Researcher: The site on this bacterial S-adenosylmethionine decarboxylase is a mostly helical surface where glutamates lie among nonpolar side chains. A binder has to cover the greasy parts while accommodating carboxylates that are costly to strip of water. How does a nanobody manage both?

The target sequence: MLGCEWIIDAYGCDPDRLRDLEVMIGLCETIVEQLELHVVGKPVWHQFPGHAGVTGLYLLSESHLACHTYPEVRVATLNLYCCRWIQERPWNELLSEILGASHCDVVSLTRGRNANLNSSPSKESDR

The starting nanobody: EVQLVESGGGVVQPGRSLRLSCAASGFYFSIYRMHWVRQAPGKGLEWIGNINGRGTTDYNPSLKSLVTISRDDSTNTLYLQMNSLRAEDTAIYYCARSFAGVESLDYWGKGTLVTVSS

The two are predicted to dock like this:
Amino acid sequence: MLGCEWIIDAYGCDPDRLRDLEVMIGLCETIVEQLELHVVGKPVWHQFPGHAGVTGLYLLSESHLACHTYPEVRVATLNLYCCRWIQERPWNELLSEILGASHCDVVSLTRGRNANLNSSPSKESDR
Amino acid sequence: EVQLVESGGGVVQPGRSLRLSCAASGFYFSIYRMHWVRQAPGKGLEWIGNINGRGTTDYNPSLKSLVTISRDDSTNTLYLQMNSLRAEDTAIYYCARSFAGVESLDYWGKGTLVTVSS
Repeated sequence: MLGCEWIIDAYGCDPDRLRDLEVMIGLCETIVEQLELHVVGKPVWHQFPGHAGVTGLYLLSESHLACHTYPEVRVATLNLYCCRWIQERPWNELLSEILGASHCDVVSLTRGRNANLNSSPSKESDR
Repeated sequence: EVQLVESGGGVVQPGRSLRLSCAASGFYFSIYRMHWVRQAPGKGLEWIGNINGRGTTDYNPSLKSLVTISRDDSTNTLYLQMNSLRAEDTAIYYCARSFAGVESLDYWGKGTLVTVSS
């Protein structure tokens, strides 16, 4: 396998927290810190006008982390891709504590399962 | 209910050491950064330092040689060890919490008074 991806949907979140950029920064920084990930450059954040949610993107030395919130339906979505194995964290407890989530769906995916790691079949073209 | 309760304050002679405690309840202690902040009489707030959930500390450079912050996640307790106390260390000492990477402190204790007096 080439990497793993965690896909996390948090339901029943507090809408005021989902609109709060500092809360969402705190969530992502907590994830990065607890998993010992390393941020490359500065994270990019955007808050939509009106009652709109927050979207964020982290470039990491081994992957990326993204999130997006939907205060109008009390949902936060997150995805973490890493090119190395990441031990499962207690996502439900983290999202319940920080966002007030009542329930989280957590899916893990293996990426590139059929790739021939360390194999380089002959190519008819260069590269 | 989030609660932060400081203890261990009192009157202490200059040159002595003192350890303050902060008992935390009502939240997942290990997730948050925990901070010590003090306020001398008639002065503004002075940040002392913090400790993250992994035990890594960051200190106010002017106080770094005088203080040590630690945490015990099994008892939900934050500590401040202060050495070589001076009269200028007289202050109300507060514990507070924040998220990682965020400067704002969302919950504060009521504080404990330390008086350094000869």

Modeller: All structures and outcomes here are computed, so any statement about binding is a prediction from a modelled interface, not a measurement. Numbering runs sequentially along each chain, without an antibody scheme.

At the start, the binder's Tyr28, Ile31 and Tyr32 in CDR1 gather around target Glu97, which also pairs with binder Arg97. The binder's Arg33 and Asn52 meet target Glu33, and its Arg54 meets target Glu36. In CDR3, Phe99, Ala100, Val102 and Ser104 lie along the target helix that includes Glu22 and Glu29.

Researcher: What does p.Ser104Arg do in CDR3?

Modeller: It gives a predicted gain and becomes the working design. The serine hydrogen-bonds to target Glu22, whereas arginine forms a salt bridge with it. A long, positively charged side chain probably complements this acidic spot better than a short neutral one.

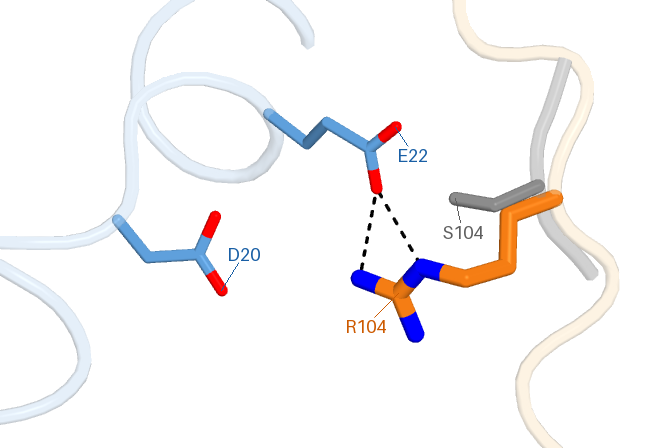
The p.Ser104Arg substitution, with the old side chain in gray, the new one in orange, and target Asp20 and Glu22 in blue. In every panel, a dashed line is a polar contact in that particular model; a bond that most other predictions lack is treated as absent in the text.

Researcher: And p.Gly101His, in the same loop?

Modeller: That mutant ranks worse, so glycine stays. Glycine only grazes target Ile25 and Glu29, while histidine hydrogen-bonds to target Asp20 and rests against Asp20 and Glu22 in a shifted pose. Some contacts form elsewhere, but binder Arg33 loses its salt bridge to target Glu33, and binder Asn52 and Arg54 lose packing. The rearrangement seems to cost more than it returns.

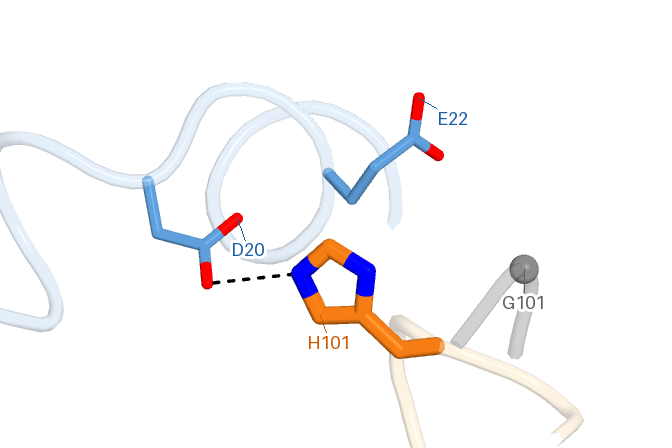
The p.Gly101His substitution near target Asp20 and Glu22, with the old binder laid onto the new pose.

Researcher: How does p.Arg104Pro fare?

Modeller: It brings a large predicted loss. No reliable pose emerges, so there are no new contacts to inspect. Proline cannot replace the salt bridge to target Glu22, and its ring may also constrain the loop backbone.

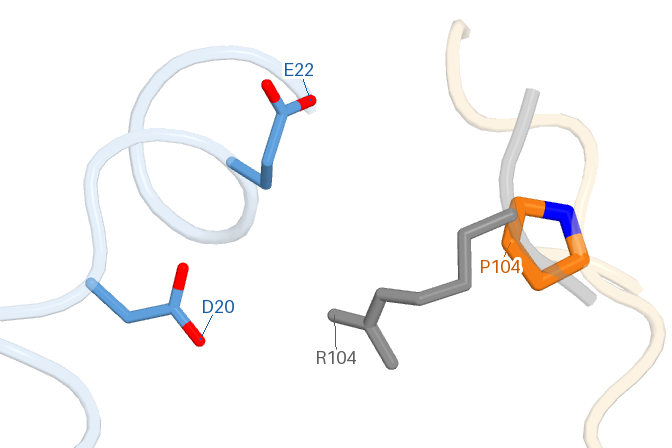
The p.Arg104Pro substitution beside target Asp20 and Glu22.

Researcher: What about p.Ile31Leu + p.Tyr32Ala in CDR1?

Modeller: The pair ranks far worse. In the working design, Ile31 lies against target Leu94, Glu97 and Ile98, and Tyr32 both touches and hydrogen-bonds to Glu97. The mutant cannot be placed with confidence. Removing the tyrosine's ring and hydroxyl is a plausible cause, but the effects of the two substitutions cannot be separated.

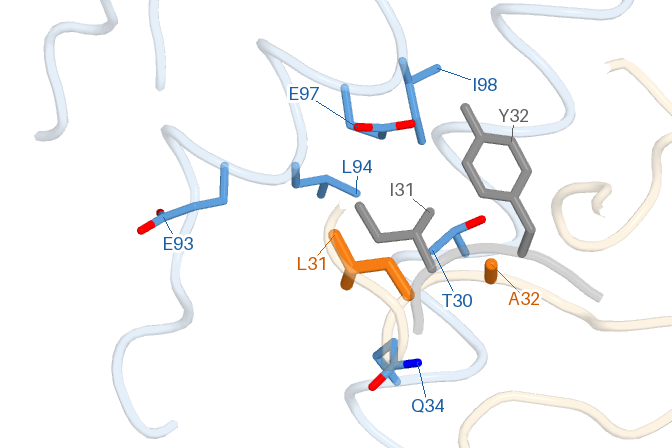
The p.Ile31Leu + p.Tyr32Ala substitutions with target Thr30, Gln34, Glu93, Leu94, Glu97 and Ile98.

Researcher: And p.Ile31Lys by itself?

Modeller: It is expected to reduce affinity sharply, and its binding geometry is uncertain. The isoleucine covers target Leu94 and Ile98, so lysine may be bringing a charge onto a nonpolar patch. Having glutamates nearby apparently does not make up for that.

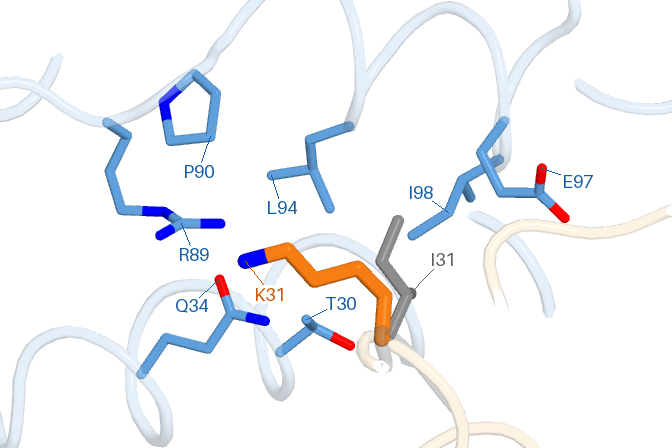
The p.Ile31Lys mutant laid onto the earlier design's pose, near target residues including Leu94, Glu97 and Ile98.

Researcher: What happens with p.Arg104Asp?

Modeller: The predicted loss is large, with no dependable pose. Aspartate puts a negative charge where arginine pairs with target Glu22, close to target Asp20. Attraction probably turns into repulsion.

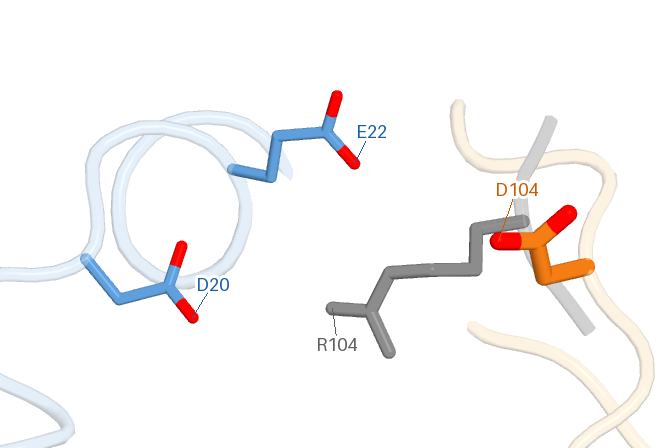
The p.Arg104Asp substitution beside target Asp20 and Glu22.

Researcher: How about p.Phe99Asn in CDR3?

Modeller: This mutant ranks far worse. Phenylalanine covers target Val23, Gly26 and Ile98, a nonpolar patch spanning two helical stretches. The asparagine version has no trustworthy placement, but a small polar amide would presumably cover that surface poorly and find few hydrogen-bond partners there.

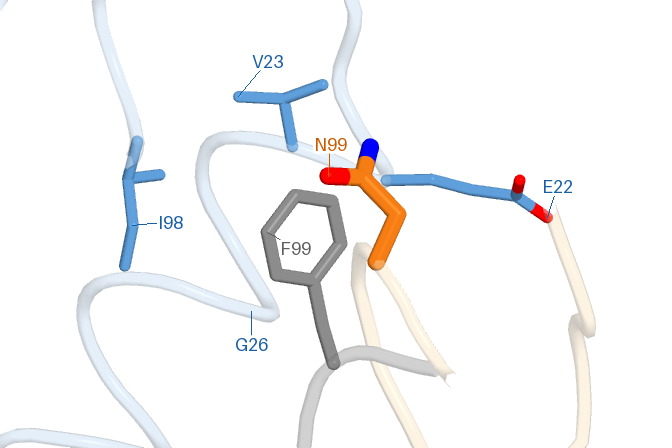
The p.Phe99Asn mutant laid onto the earlier design's pose, with target Glu22, Val23, Gly26 and Ile98.

Researcher: What is the prediction for p.Arg104Tyr?

Modeller: A large loss, so arginine stays. Tyrosine gives up the salt bridge to target Glu22, and where this mutant would sit is unclear. Since tyrosine is big and can donate a hydrogen bond, arginine's advantage probably lies in its charge and flexible reach.

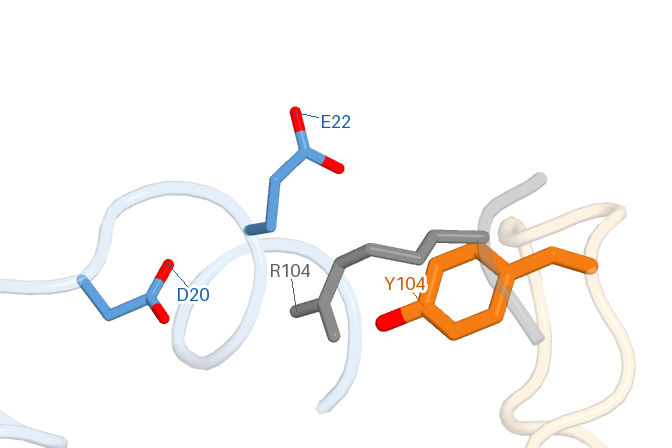
The p.Arg104Tyr substitution beside target Asp20 and Glu22.

Researcher: And p.Tyr32Arg in CDR1?

Modeller: It is expected to reduce affinity greatly. Tyrosine offers target Glu97 a hydrogen bond and a flat surface to rest on. Arginine could in principle pair with that glutamate, yet no convincing pose results. The shape of the side chain may matter more here than opposite charge.

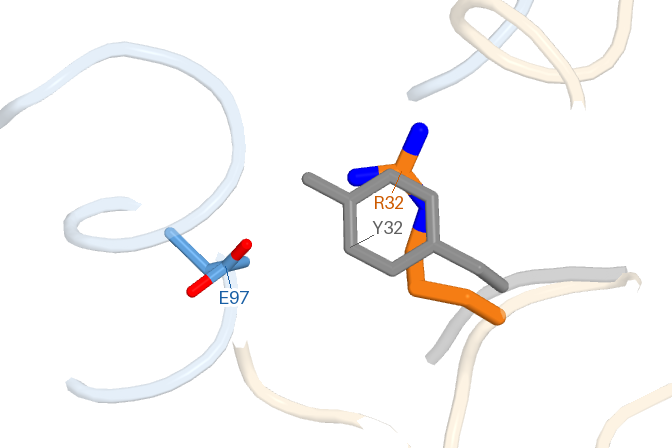
The p.Tyr32Arg mutant laid onto the earlier design's pose, with target Glu97.

Researcher: What does p.Ile31Tyr do?

Modeller: It ranks better and joins Arg104 in the working design. Like isoleucine, tyrosine contacts target Leu94 and Glu97. It gives up target Ile98 but reaches Thr30 and Glu93, with a hydrogen bond to Glu93 and a backbone hydrogen bond to Thr30. Binder Tyr32 now touches target Ile98, and binder Ser30 gains a backbone hydrogen bond to target Gln34. A ring with a polar tip seems to suit this boundary between nonpolar and acidic surface.

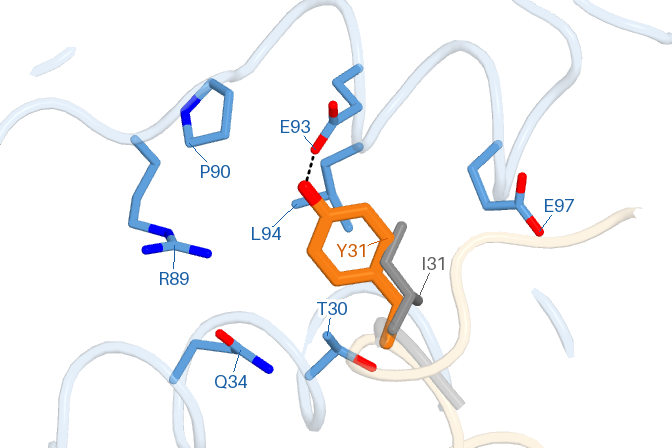
The p.Ile31Tyr substitution among target residues including Thr30, Gln34, Glu93, Leu94 and Glu97.

Researcher: On that background, how does p.Tyr32His compare?

Modeller: It shows a large predicted loss. Histidine keeps the hydrogen bond and packing with target Glu97 but no longer touches Ile98, and binder Tyr31 loses its backbone hydrogen bond to target Thr30. The smaller ring may fill the space less well, though these modest changes do not fully explain so large a drop.

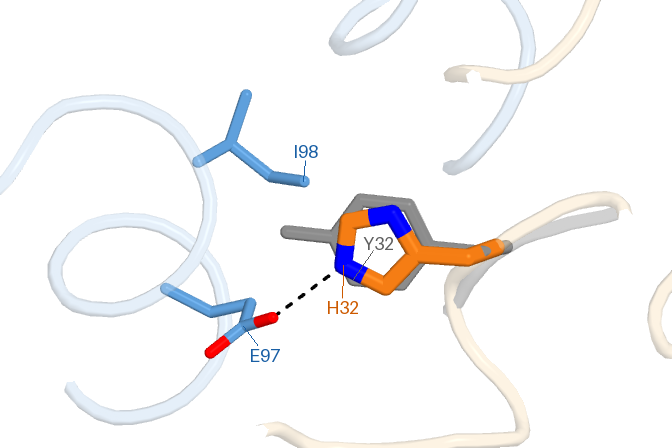
The p.Tyr32His substitution with target Glu97 and Ile98.

Researcher: What about p.Tyr28Leu + p.Phe99Leu, across CDR1 and CDR3?

Modeller: Together they are expected to enhance affinity, and both enter the working design. Leu28 keeps the tyrosine's packing against target Glu93 and Glu97, along with the backbone hydrogen bond to Glu97. Leu99 still covers target Gly26 and Ile98 but leaves Val23. Binder Ser30 loses its bond to target Gln34, and binder Tyr31 loses its contacts with target Thr30. These changes do not explain the gain, and neither leucine can be credited alone.

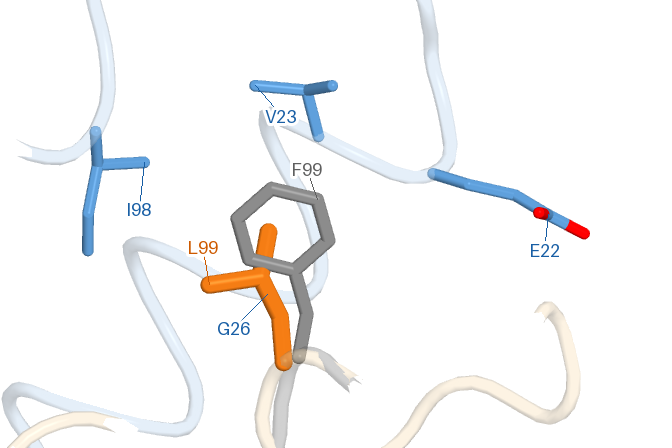
The p.Phe99Leu substitution with target Glu22, Val23, Gly26 and Ile98.

Researcher: With those leucines present, what does p.Tyr32Arg do?

Modeller: Again it ranks far worse. The binder adopts a different pose, in which arginine lies against target Gly26 and forms a salt bridge with Glu29, replacing the tyrosine's contacts with target Glu97. A new salt bridge seems to be poor compensation for losing the original arrangement.

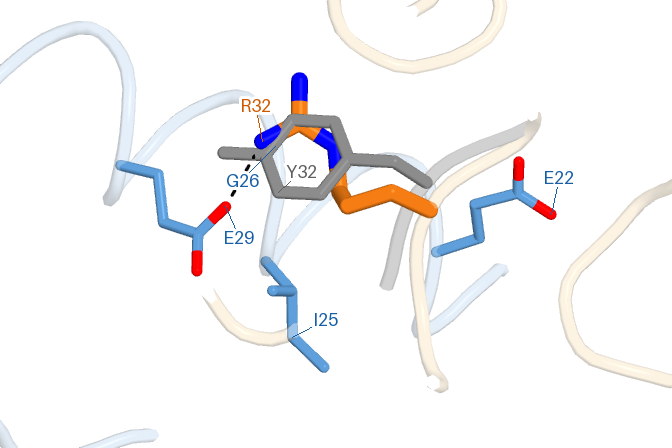
The p.Tyr32Arg substitution with target Glu22, Ile25, Gly26 and Glu29, the old binder laid onto the new pose.

Researcher: And p.Gly101His on this working design?

Modeller: The ranking is essentially unchanged, and glycine is kept. Histidine rests on target Glu29, which glycine scarcely reaches. Binder Leu28 gains contact with target Pro90 and Leu94, and binder Tyr31 with target Thr30, while packing is lost between binder Tyr32 and target Glu97 and between binder Val102 and target Ile25. These may cancel out. Since the same substitution ranks worse in the earlier design, its effect appears to depend on the rest of the binder.

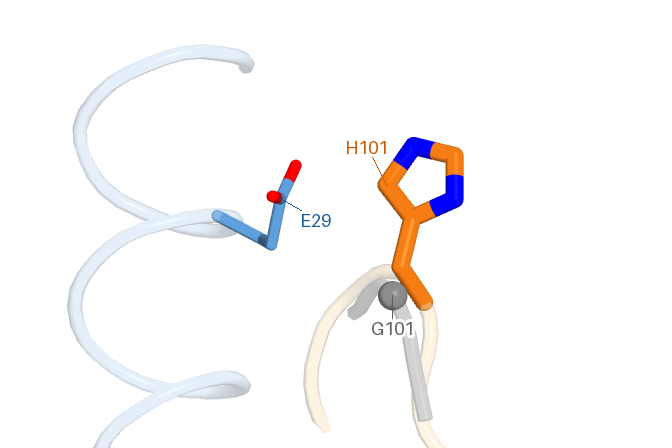
The p.Gly101His substitution beside target Glu29.

Researcher: How does p.Tyr31Ala fare?

Modeller: It ranks about level, so the working design keeps tyrosine. Alanine gives up the hydrogen bond to target Glu93 and only brushes Leu94 and Glu97. Elsewhere, binder Arg54 gains packing and a hydrogen bond to the backbone of target Gln34, while CDR3 loses some contacts, including a salt bridge that Arg104 makes with target Asp20 in the working design. The Arg54 contacts may compensate, and the ring looks dispensable in this background.

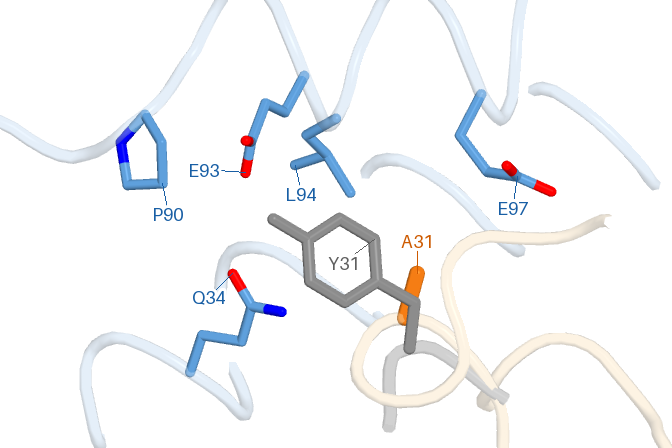
The p.Tyr31Ala substitution with target Gln34, Pro90, Glu93, Leu94 and Glu97.

Researcher: What comes of p.Gly101Leu?

Modeller: A large predicted loss. Leucine turns glycine's glancing contact with target Glu29 into real packing, but binder Val102 comes off target Ile25 and binder Arg104 stops packing against target Glu22. A branched, greasy group beside a carboxylate may unsettle the loop. Size alone is an unlikely explanation, because histidine is tolerated in the same background.

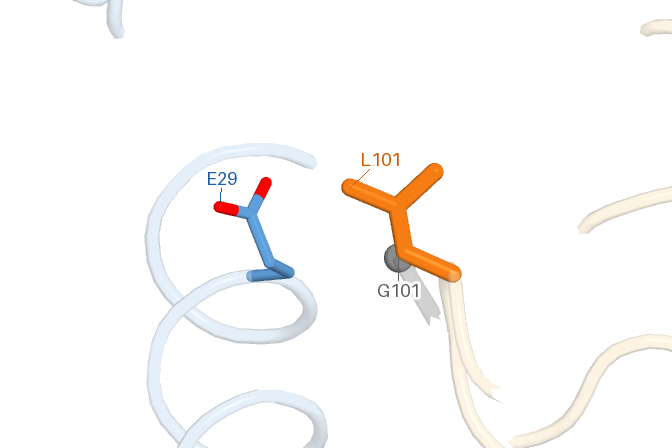
The p.Gly101Leu substitution beside target Glu29.

Researcher: And at the neighbouring position, p.Ala100Phe?

Modeller: That is expected to reduce affinity, so alanine stays. Phenylalanine keeps the contact with target Glu29 and extends to Glu33. That glutamate loses its salt bridge with binder Arg33 and its packing with binder Asn52, and engages binder Arg54 instead. The ring probably intrudes on a polar network that alanine leaves alone.

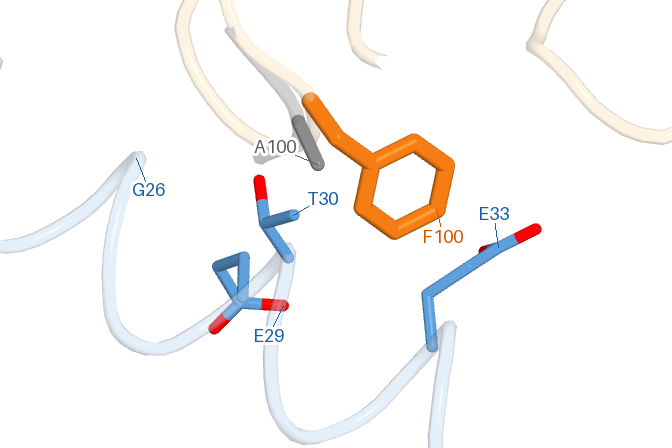
The p.Ala100Phe substitution with target Gly26, Glu29, Thr30 and Glu33.

Researcher: What about p.Phe27Tyr in CDR1?

Modeller: No real change is predicted, and it is not carried forward. Either ring only skims target Glu97, so the added hydroxyl presumably has little to act on.

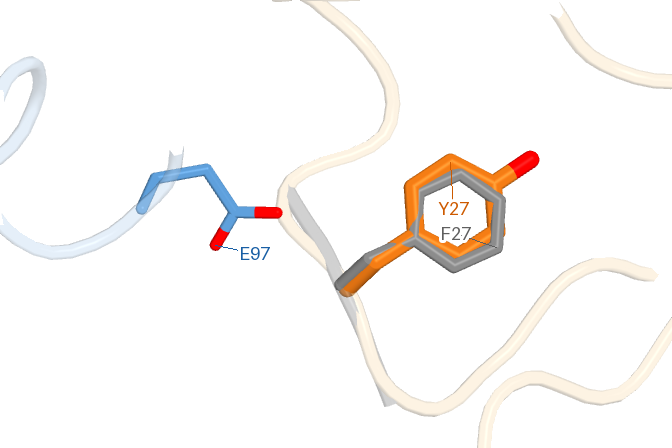
The p.Phe27Tyr substitution near target Glu97.

Researcher: Which design ranks best overall?

Modeller: The one carrying p.Tyr28Leu + p.Ile31Tyr + p.Phe99Leu + p.Ser104Arg. It ranks far better than the start, and its interface is predicted with moderate confidence.

Its sequence: EVQLVESGGGVVQPGRSLRLSCAASGFLFSYYRMHWVRQAPGKGLEWIGNINGRGTTDYNPSLKSLVTISRDDSTNTLYLQMNSLRAEDTAIYYCARSLAGVERLDYWGKGTLVTVSS

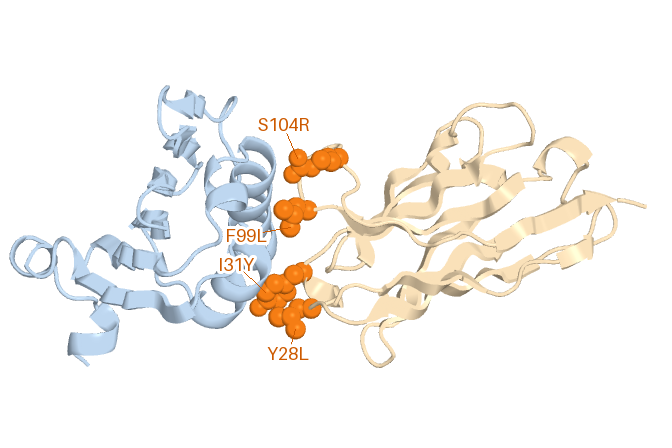
The whole final complex, with the target in pale blue, the binder in pale orange, and side chains that differ from the start as orange spheres.

Researcher: So what does this target want from a binder?

Modeller: The predictions favor positive charge at particular places. Binder Arg104 pairs with target Asp20 and Glu22, and outranks serine, proline, aspartate and tyrosine. Binder Arg33, Asn52 and Arg54 meet target Glu33 and Glu36, although no mutant tests them directly.

They also favor tyrosine at binder position 32, against target Glu97, and a nonpolar side chain at 99, over target Gly26 and Ile98. Leucines at 28 and 99 are supported as a pair. Binder position 31 is more permissive: tyrosine outranks isoleucine, and alanine roughly matches tyrosine once the leucines are present. Small residues remain the safest choice at 100 and 101.

The predictions argue against lysine at binder position 31, arginine or histidine at 32, asparagine at 99, phenylalanine at 100 and leucine at 101. Acidic as this surface is, added positive charge is expected to help only where it reaches a carboxylate without sacrificing good packing.